Engineer: What is the target, and where does the binder sit?

Analyst: It is a DivIVA domain-containing protein from an unclassified Crossiella, possibly just one domain of it. The site combines helical surface, rich in acidic side chains, with neighbouring loops bearing aromatic residues and arginines. The structures and every effect on binding come from computation, not experiment.

Engineer: The target sequence is: MNERGLTPKDIREVEFSMSTLLRRGYDEGEVDAFLDRVEATLRGADSVTARQVDEVTFSRPPLGRRGYNVDEVDAFLDQVVVTLSAVDEATG

The starting binder, a nanobody, is: QVQLVESGGGLVQPGGSLRLSCAASGFTSKIRIMAWFRQAPGKEREGVSWLLISTGTTTYVDSVKDRFTISRHNANNTVYLQMNMLKPEDTAIYYCAAATTRLPPENPGNMDYWGQGTQVTVSS

Numbering runs sequentially along each chain, not by an antibody scheme. How would serine in place of Leu103 and histidine in place of Pro105, both in the binder's CDR3, change the interaction?

Analyst: They are predicted to weaken it greatly. Leu103 rests against the target's Arg24, Tyr26 and Arg60, while Pro105 only grazes the target's Thr57. The variant has no reliable modelled placement. Lost nonpolar surface or a loosened loop could be responsible, and the two replacements can't be separated.

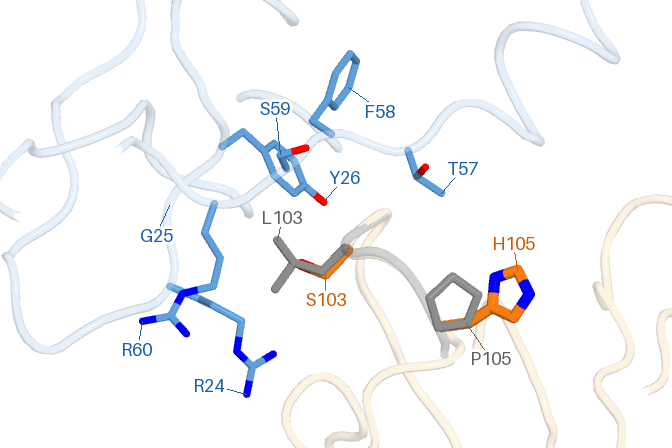
Serine for Leu103 and histidine for Pro105 near the target's Arg24, Tyr26, Thr57 and Arg60, with old side chains gray, new ones orange and target residues blue. Dashes in these pictures mark polar contacts in a single prediction; only those that persist from model to model count as bonds in the text.

Engineer: With serine in place of the binder's Thr57, in CDR2, how does binding compare with the baseline, our best design so far?

Analyst: It is predicted to be comparable. Threonine hydrogen-bonds to the target's Arg51 and Glu55, and serine keeps only the bond to Glu55. The methyl group and the Arg51 bond seem to matter little. The starting design remains the baseline.

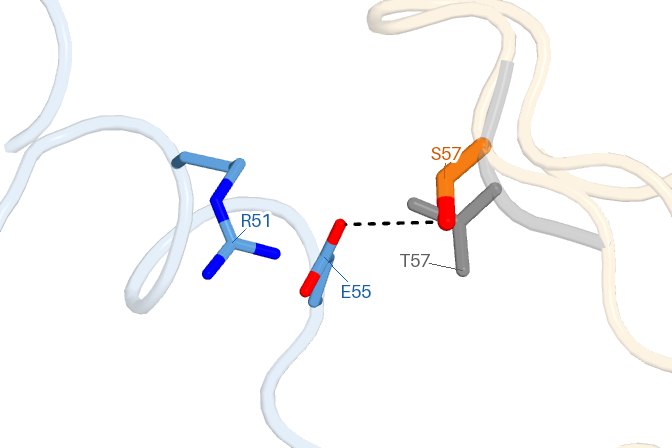
Serine in place of the binder's Thr57, beside the target's Arg51 and Glu55.

Engineer: Up, down or flat for valine in place of Leu103?

Analyst: Far down, in the prediction, with no dependable bound arrangement. Valine is hydrophobic too, but it is shorter and branches next to the backbone, so it may fail to reach the surface leucine covers.

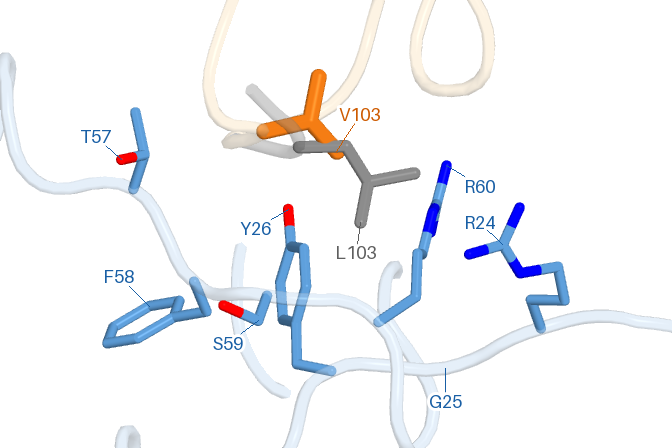
Valine in place of Leu103, near the target's Arg24, Tyr26 and Arg60.

Engineer: Consider phenylalanine in place of Leu103. Does it raise, lower or preserve binding?

Analyst: It raises predicted binding and becomes the baseline. The ring keeps the target's Tyr26 and Arg60, gives up Arg24, and adds Gly25, Ser59 and Val70. The binder's Thr101 now meets Val70 and its Pro104 meets the target's Thr57, although its Asp112 loses a salt bridge to Arg24. A broad, flat side chain probably fills this space between the target's loops more completely.

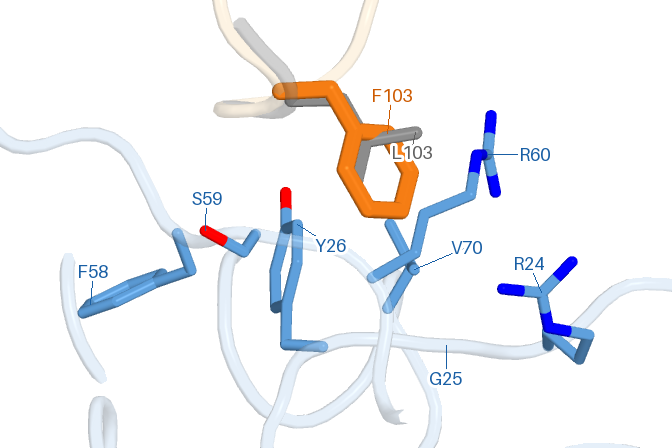
Phenylalanine in place of Leu103, among the target's Gly25, Tyr26, Ser59, Arg60 and Val70.

Engineer: Give me a call on methionine in place of Phe103: keep, cut or indifferent?

Analyst: Cut; predicted binding worsens. Methionine holds on to Tyr26 and Arg60 but loses Gly25, Ser59 and Val70. The binder gains a contact from Thr101 to Tyr26 and a hydrogen bond from the Gly109 backbone to Arg60, but these apparently don't make up for the ring.

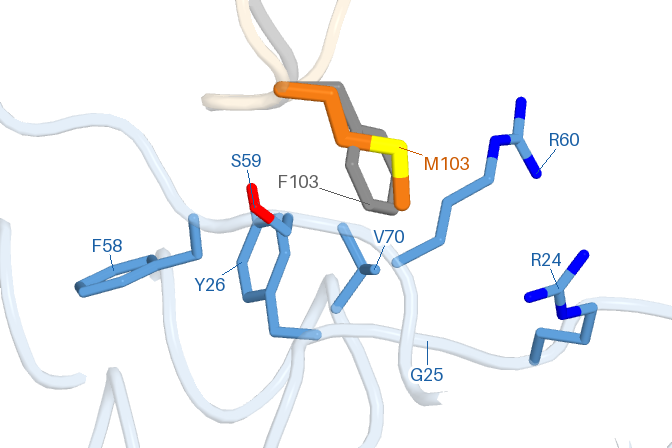
Methionine in place of Phe103, near the target's Tyr26, Arg60 and Val70.

Engineer: What would isoleucine in place of Phe103 do to the interaction?

Analyst: It is expected to weaken it greatly. Isoleucine touches Arg24, Tyr26 and Arg60, missing the ring's other partners. Contacts shift elsewhere too: the binder's Arg32 trades its hydrogen bond to the target's Asp54 backbone for a salt bridge with Asp74, and Leu52 and Thr55 leave Asp54. Since leucine has the same partners at 103, branching near the backbone may add to the cost.

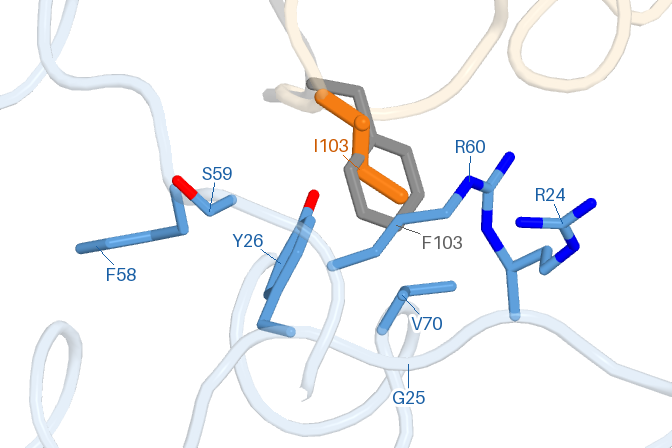
Isoleucine in place of Phe103, near the target's Arg24, Tyr26 and Arg60.

Engineer: With alanine in place of Phe103, how does the binder compare with the baseline?

Analyst: It is predicted to bind far worse, and its position on the target becomes uncertain. A lone methyl group presumably leaves empty most of the space the ring occupies.

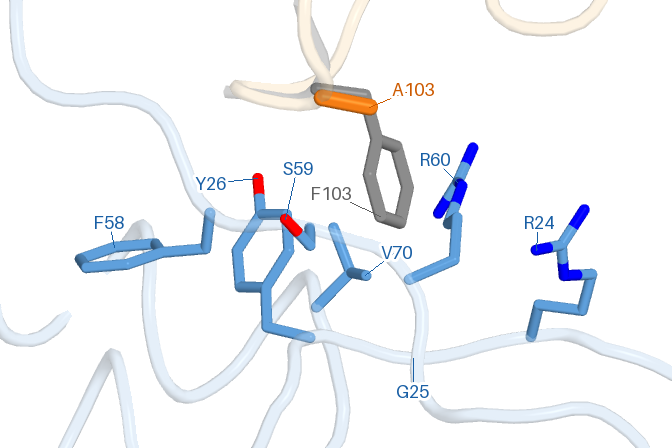
Alanine in place of Phe103, near the target's Gly25, Tyr26, Arg60 and Val70.

Engineer: Isoleucine in place of Arg32, in the binder's CDR1: up, down or flat?

Analyst: Sharply down, as computed. Arg32 hydrogen-bonds to the backbone of the target's Asp54, and the variant yields no trustworthy complex. Isoleucine has neither side-chain donors nor positive charge, which likely suits this acidic surface poorly.

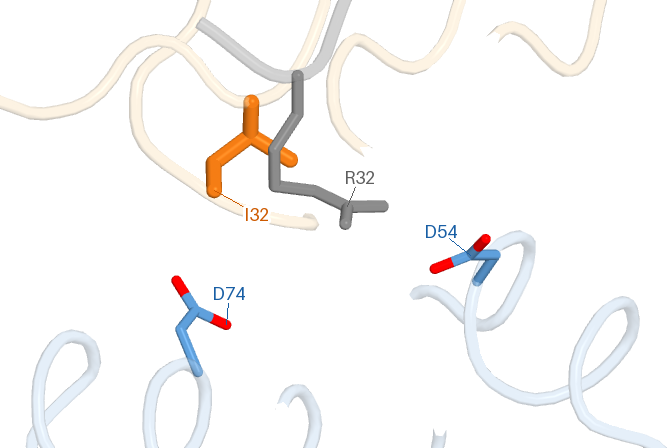
Isoleucine in place of Arg32, near the target's Asp54 and Asp74.

Engineer: Take histidine in place of Arg32 with glutamate in place of Asn110, in CDR3. Is binding raised, lowered or preserved?

Analyst: Predicted binding is greatly lowered, again without a settled placement. In the baseline, Arg32 bonds to the target's Asp54 backbone and Asn110 to its Arg60. Histidine is shorter than arginine and mostly neutral, so a loss at 32 would fit the isoleucine result, but glutamate's share is unknown.

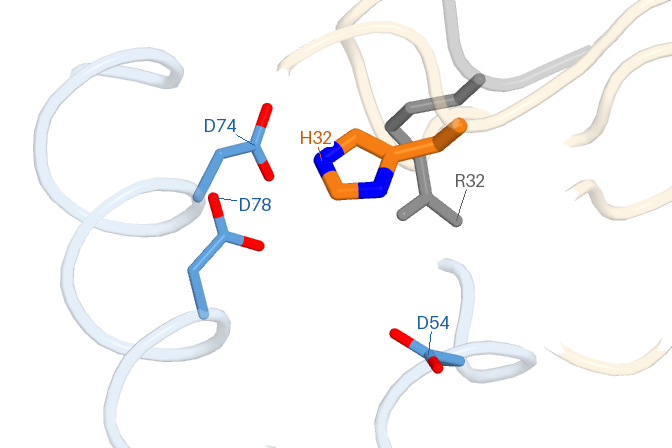
Histidine in place of Arg32, near the target's Asp54, Asp74 and Asp78.

Engineer: What's the call on histidine in place of Leu52, in CDR2?

Analyst: Keep; predicted binding improves, making this the baseline. Leucine lies against the target's Asp54 and Glu55, histidine against Glu55 alone. The binder's Thr55 gains contact and a hydrogen bond with Glu55, and its Arg102 gains a salt bridge with Asp78. A polar ring may suit these acidic neighbours and let nearby residues settle. Arg32 loses its backbone hydrogen bond, so that bond alone probably doesn't explain its importance.

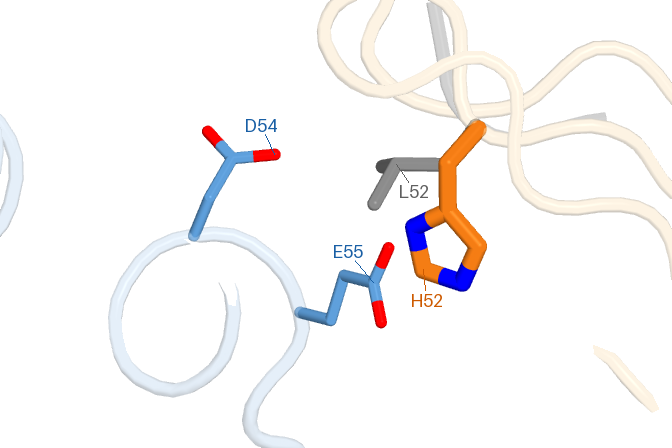
Histidine in place of Leu52, beside the target's Asp54 and Glu55.

Engineer: How would tryptophan in place of Thr101, with tyrosine in place of Phe103, change the interaction?

Analyst: They would weaken it, by prediction. Tryptophan keeps threonine's contact with the target's Val70 and adds Arg24 and Asp71. Tyrosine adds Arg24 and a hydrogen bond to the Gly25 backbone but loses Val70. Two enlarged side chains may crowd each other, though neither can be singled out. More contacts need not mean a better fit.

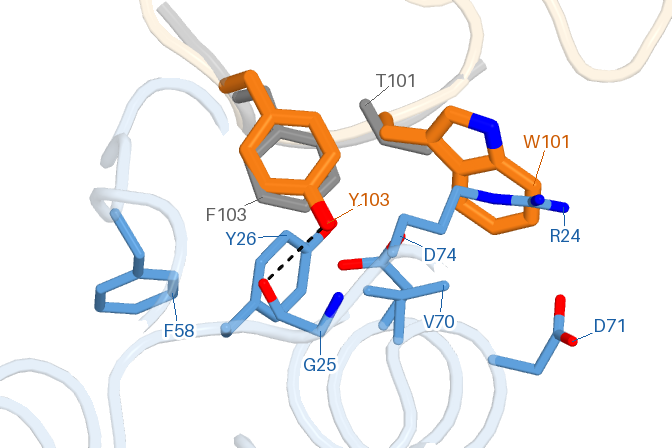
Tryptophan for Thr101 and tyrosine for Phe103, near the target's Arg24, Gly25, Tyr26, Val70 and Asp71.

Engineer: Following valine in place of Phe103, how does binding compare with the baseline?

Analyst: It is modelled as far worse. Valine merely brushes the target's Tyr26, Thr57 and Phe58, where the ring lies firmly across the site. As before, it seems too short and too branched for this position.

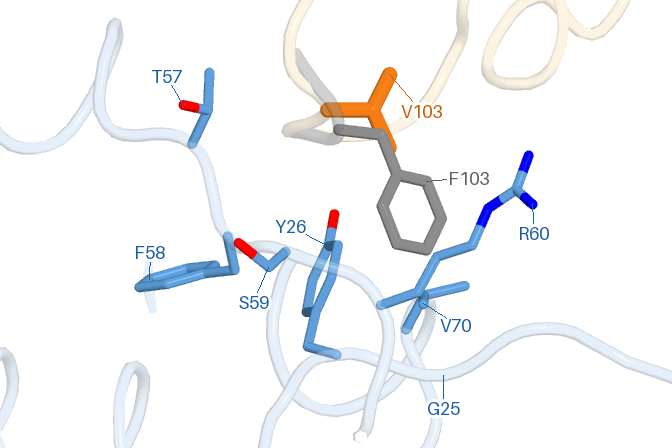
Valine in place of Phe103, near the target's Tyr26, Thr57 and Phe58.

Engineer: Up, down or flat for valine in place of Thr101 plus phenylalanine in place of Arg102?

Analyst: Far down, in the prediction. Valine touches the target's Val70 just as threonine does. Phenylalanine retains the main-chain hydrogen bonds to Tyr26 and Phe58 and still nestles against Tyr26, Val56, Phe58 and Leu77. It lacks arginine's salt bridges to Asp74 and Asp78 and its hydrogen bond to the Val53 backbone. Losing that charged tip is the likelier cause, although the pair doesn't isolate it.

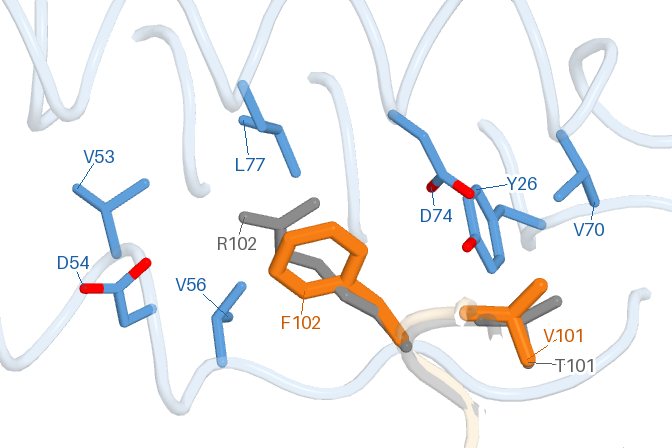
Valine for Thr101 and phenylalanine for Arg102, near the target's Tyr26, Val53, Val70, Asp74 and Leu77.

Engineer: Consider arginine in place of Lys30, in CDR1. Does it raise, lower or preserve binding?

Analyst: It preserves predicted binding. Lysine has no consistent target contact here, while arginine forms salt bridges with Asp54 and Asp78. The contacts don't explain the lack of gain, though exposed ion pairs often barely repay the cost of shedding water. Lysine stays.

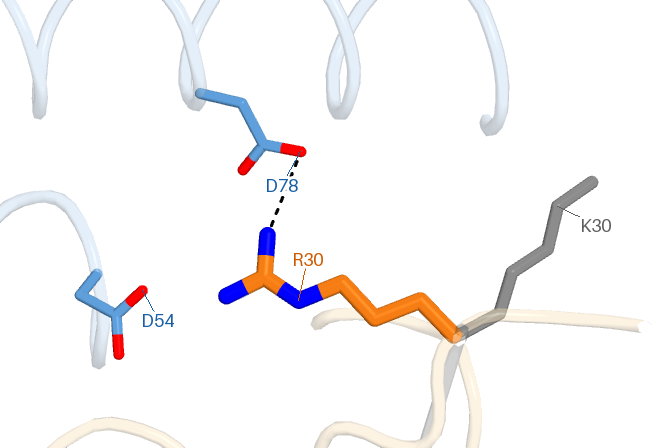
Arginine in place of Lys30, near the target's Asp54 and Asp78.

Engineer: Keep, cut or indifferent on alanine in place of Ser54, in CDR2?

Analyst: Indifferent; predicted binding is about flat. The binder's serine hydrogen-bonds to the target's Asp54, which alanine scarcely reaches. That bond appears dispensable, and the baseline keeps serine.

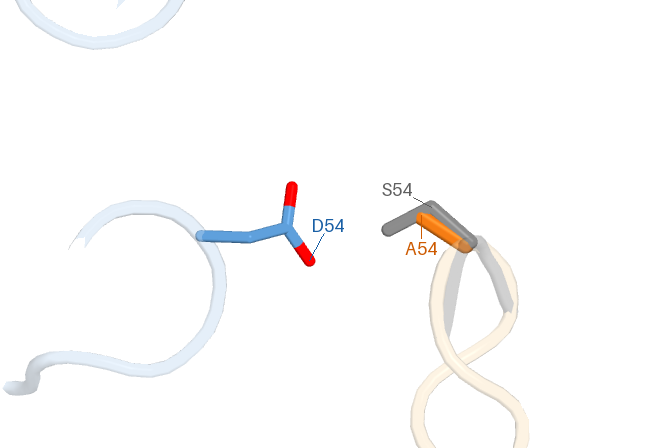
Alanine in place of the binder's Ser54, beside the target's Asp54.

Engineer: How would aspartate in place of Arg102 and glutamine in place of Phe103 affect the interaction?

Analyst: They are predicted to weaken it severely, leaving no credible docked arrangement. Aspartate brings negative charge where arginine pairs with the target's Asp74 and Asp78, and glutamine puts a polar amide where the ring covers Tyr26 and Val70. Either could be enough.

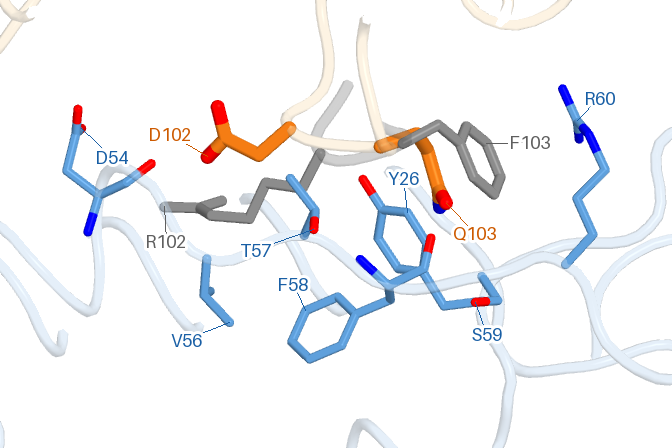
Aspartate for Arg102 and glutamine for Phe103, overlaid on the baseline's pose near the target's Tyr26, Asp54, Phe58 and Arg60.

Engineer: With tryptophan in place of Thr55 in CDR2 and glycine in place of Thr100 in CDR3, how does the binder compare?

Analyst: It is predicted to bind better, and the baseline takes both. Tryptophan gives up threonine's contact and hydrogen bond with the target's Glu55, keeps Arg51 and Asp54, and extends to Ala50 and Val81. Position 100 only skims Asp74 either way, and the binder's Lys30 gains a salt bridge with Asp78. Covering nonpolar helix surface is a plausible benefit, but glycine could also help by changing the loop's shape.

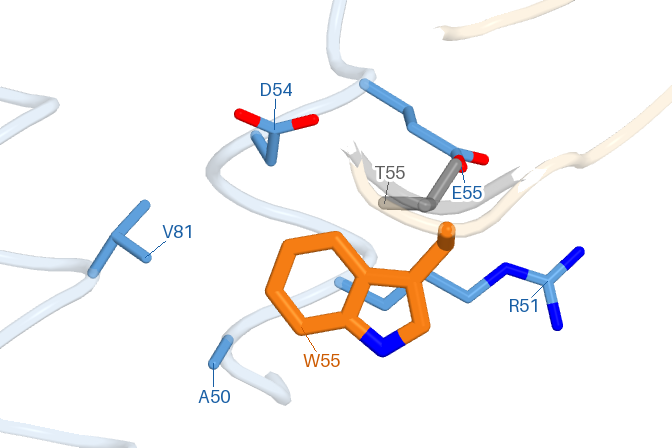
Tryptophan in place of Thr55, near the target's Ala50, Arg51, Asp54, Glu55 and Val81.

Engineer: Serine in place of Trp55 with leucine in place of Phe103: up, down or flat?

Analyst: Down, as computed. Serine touches the target's Arg51 and hydrogen-bonds to Glu55 but loses Ala50, Asp54 and Val81. Leucine retains only Tyr26 and Arg60. The Lys30 salt bridge and Arg102's contact with Asp54 also go. Leucine's earlier showing against phenylalanine suggests it explains some of the drop, leaving serine's part unresolved.

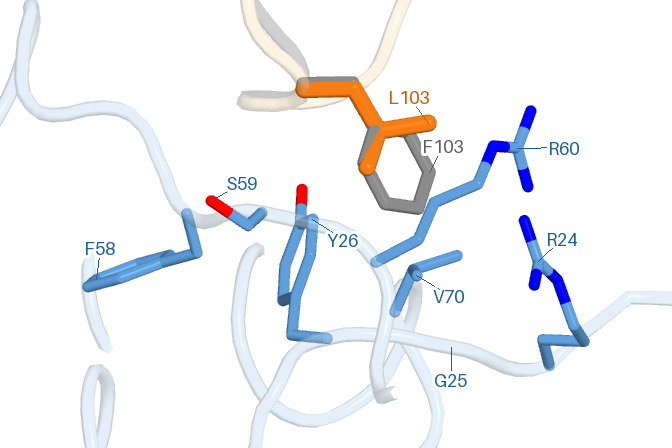
Leucine in place of Phe103, near the target's Tyr26, Arg60 and Val70.

Engineer: Which design is best overall?

Analyst: The one carrying His52, Trp55, Gly100 and Phe103. It is predicted to bind far better than the start, with a confidently modelled interface.

Its sequence is: QVQLVESGGGLVQPGGSLRLSCAASGFTSKIRIMAWFRQAPGKEREGVSWLHISWGTTTYVDSVKDRFTISRHNANNTVYLQMNMLKPEDTAIYYCAAAGTRFPPENPGNMDYWGQGTQVTVSS

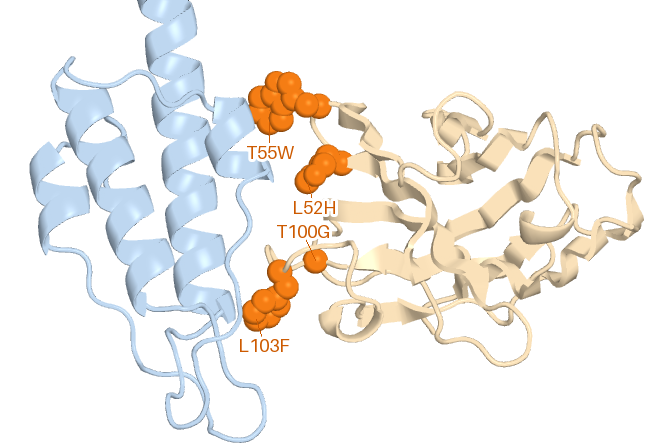
The final complex, with the target pale blue, the binder pale orange and side chains that differ from the start as orange spheres.

Engineer: So what does this target want from a binder?

Analyst: The predictions favor a CDR3 anchored by two neighbours. Arg102 lays its long chain against the target's Tyr26, Val56, Phe58 and Leu77 and its charge against Asp74 and Asp78, though it is only ever replaced alongside another residue. Phe103 spreads across Gly25, Tyr26, Ser59, Arg60 and Val70.

Along the acidic helices, they favor arginine at binder position 32, which in the final design pairs with the target's Asp54 and Asp78, and histidine at 52 beside Glu55. Tryptophan at 55, together with glycine at 100, extends the interface to Ala50 and Val81. Binder positions 30, 54 and 57 tolerate the modest replacements tried.

They argue against small, beta-branched or flexible substitutes for Phe103, against giving up either Arg32 or Arg102, and against enlarging 101 and 103 together. Here, side chains that match the surface in shape and charge appear to matter more than an extra peripheral hydrogen bond or salt bridge.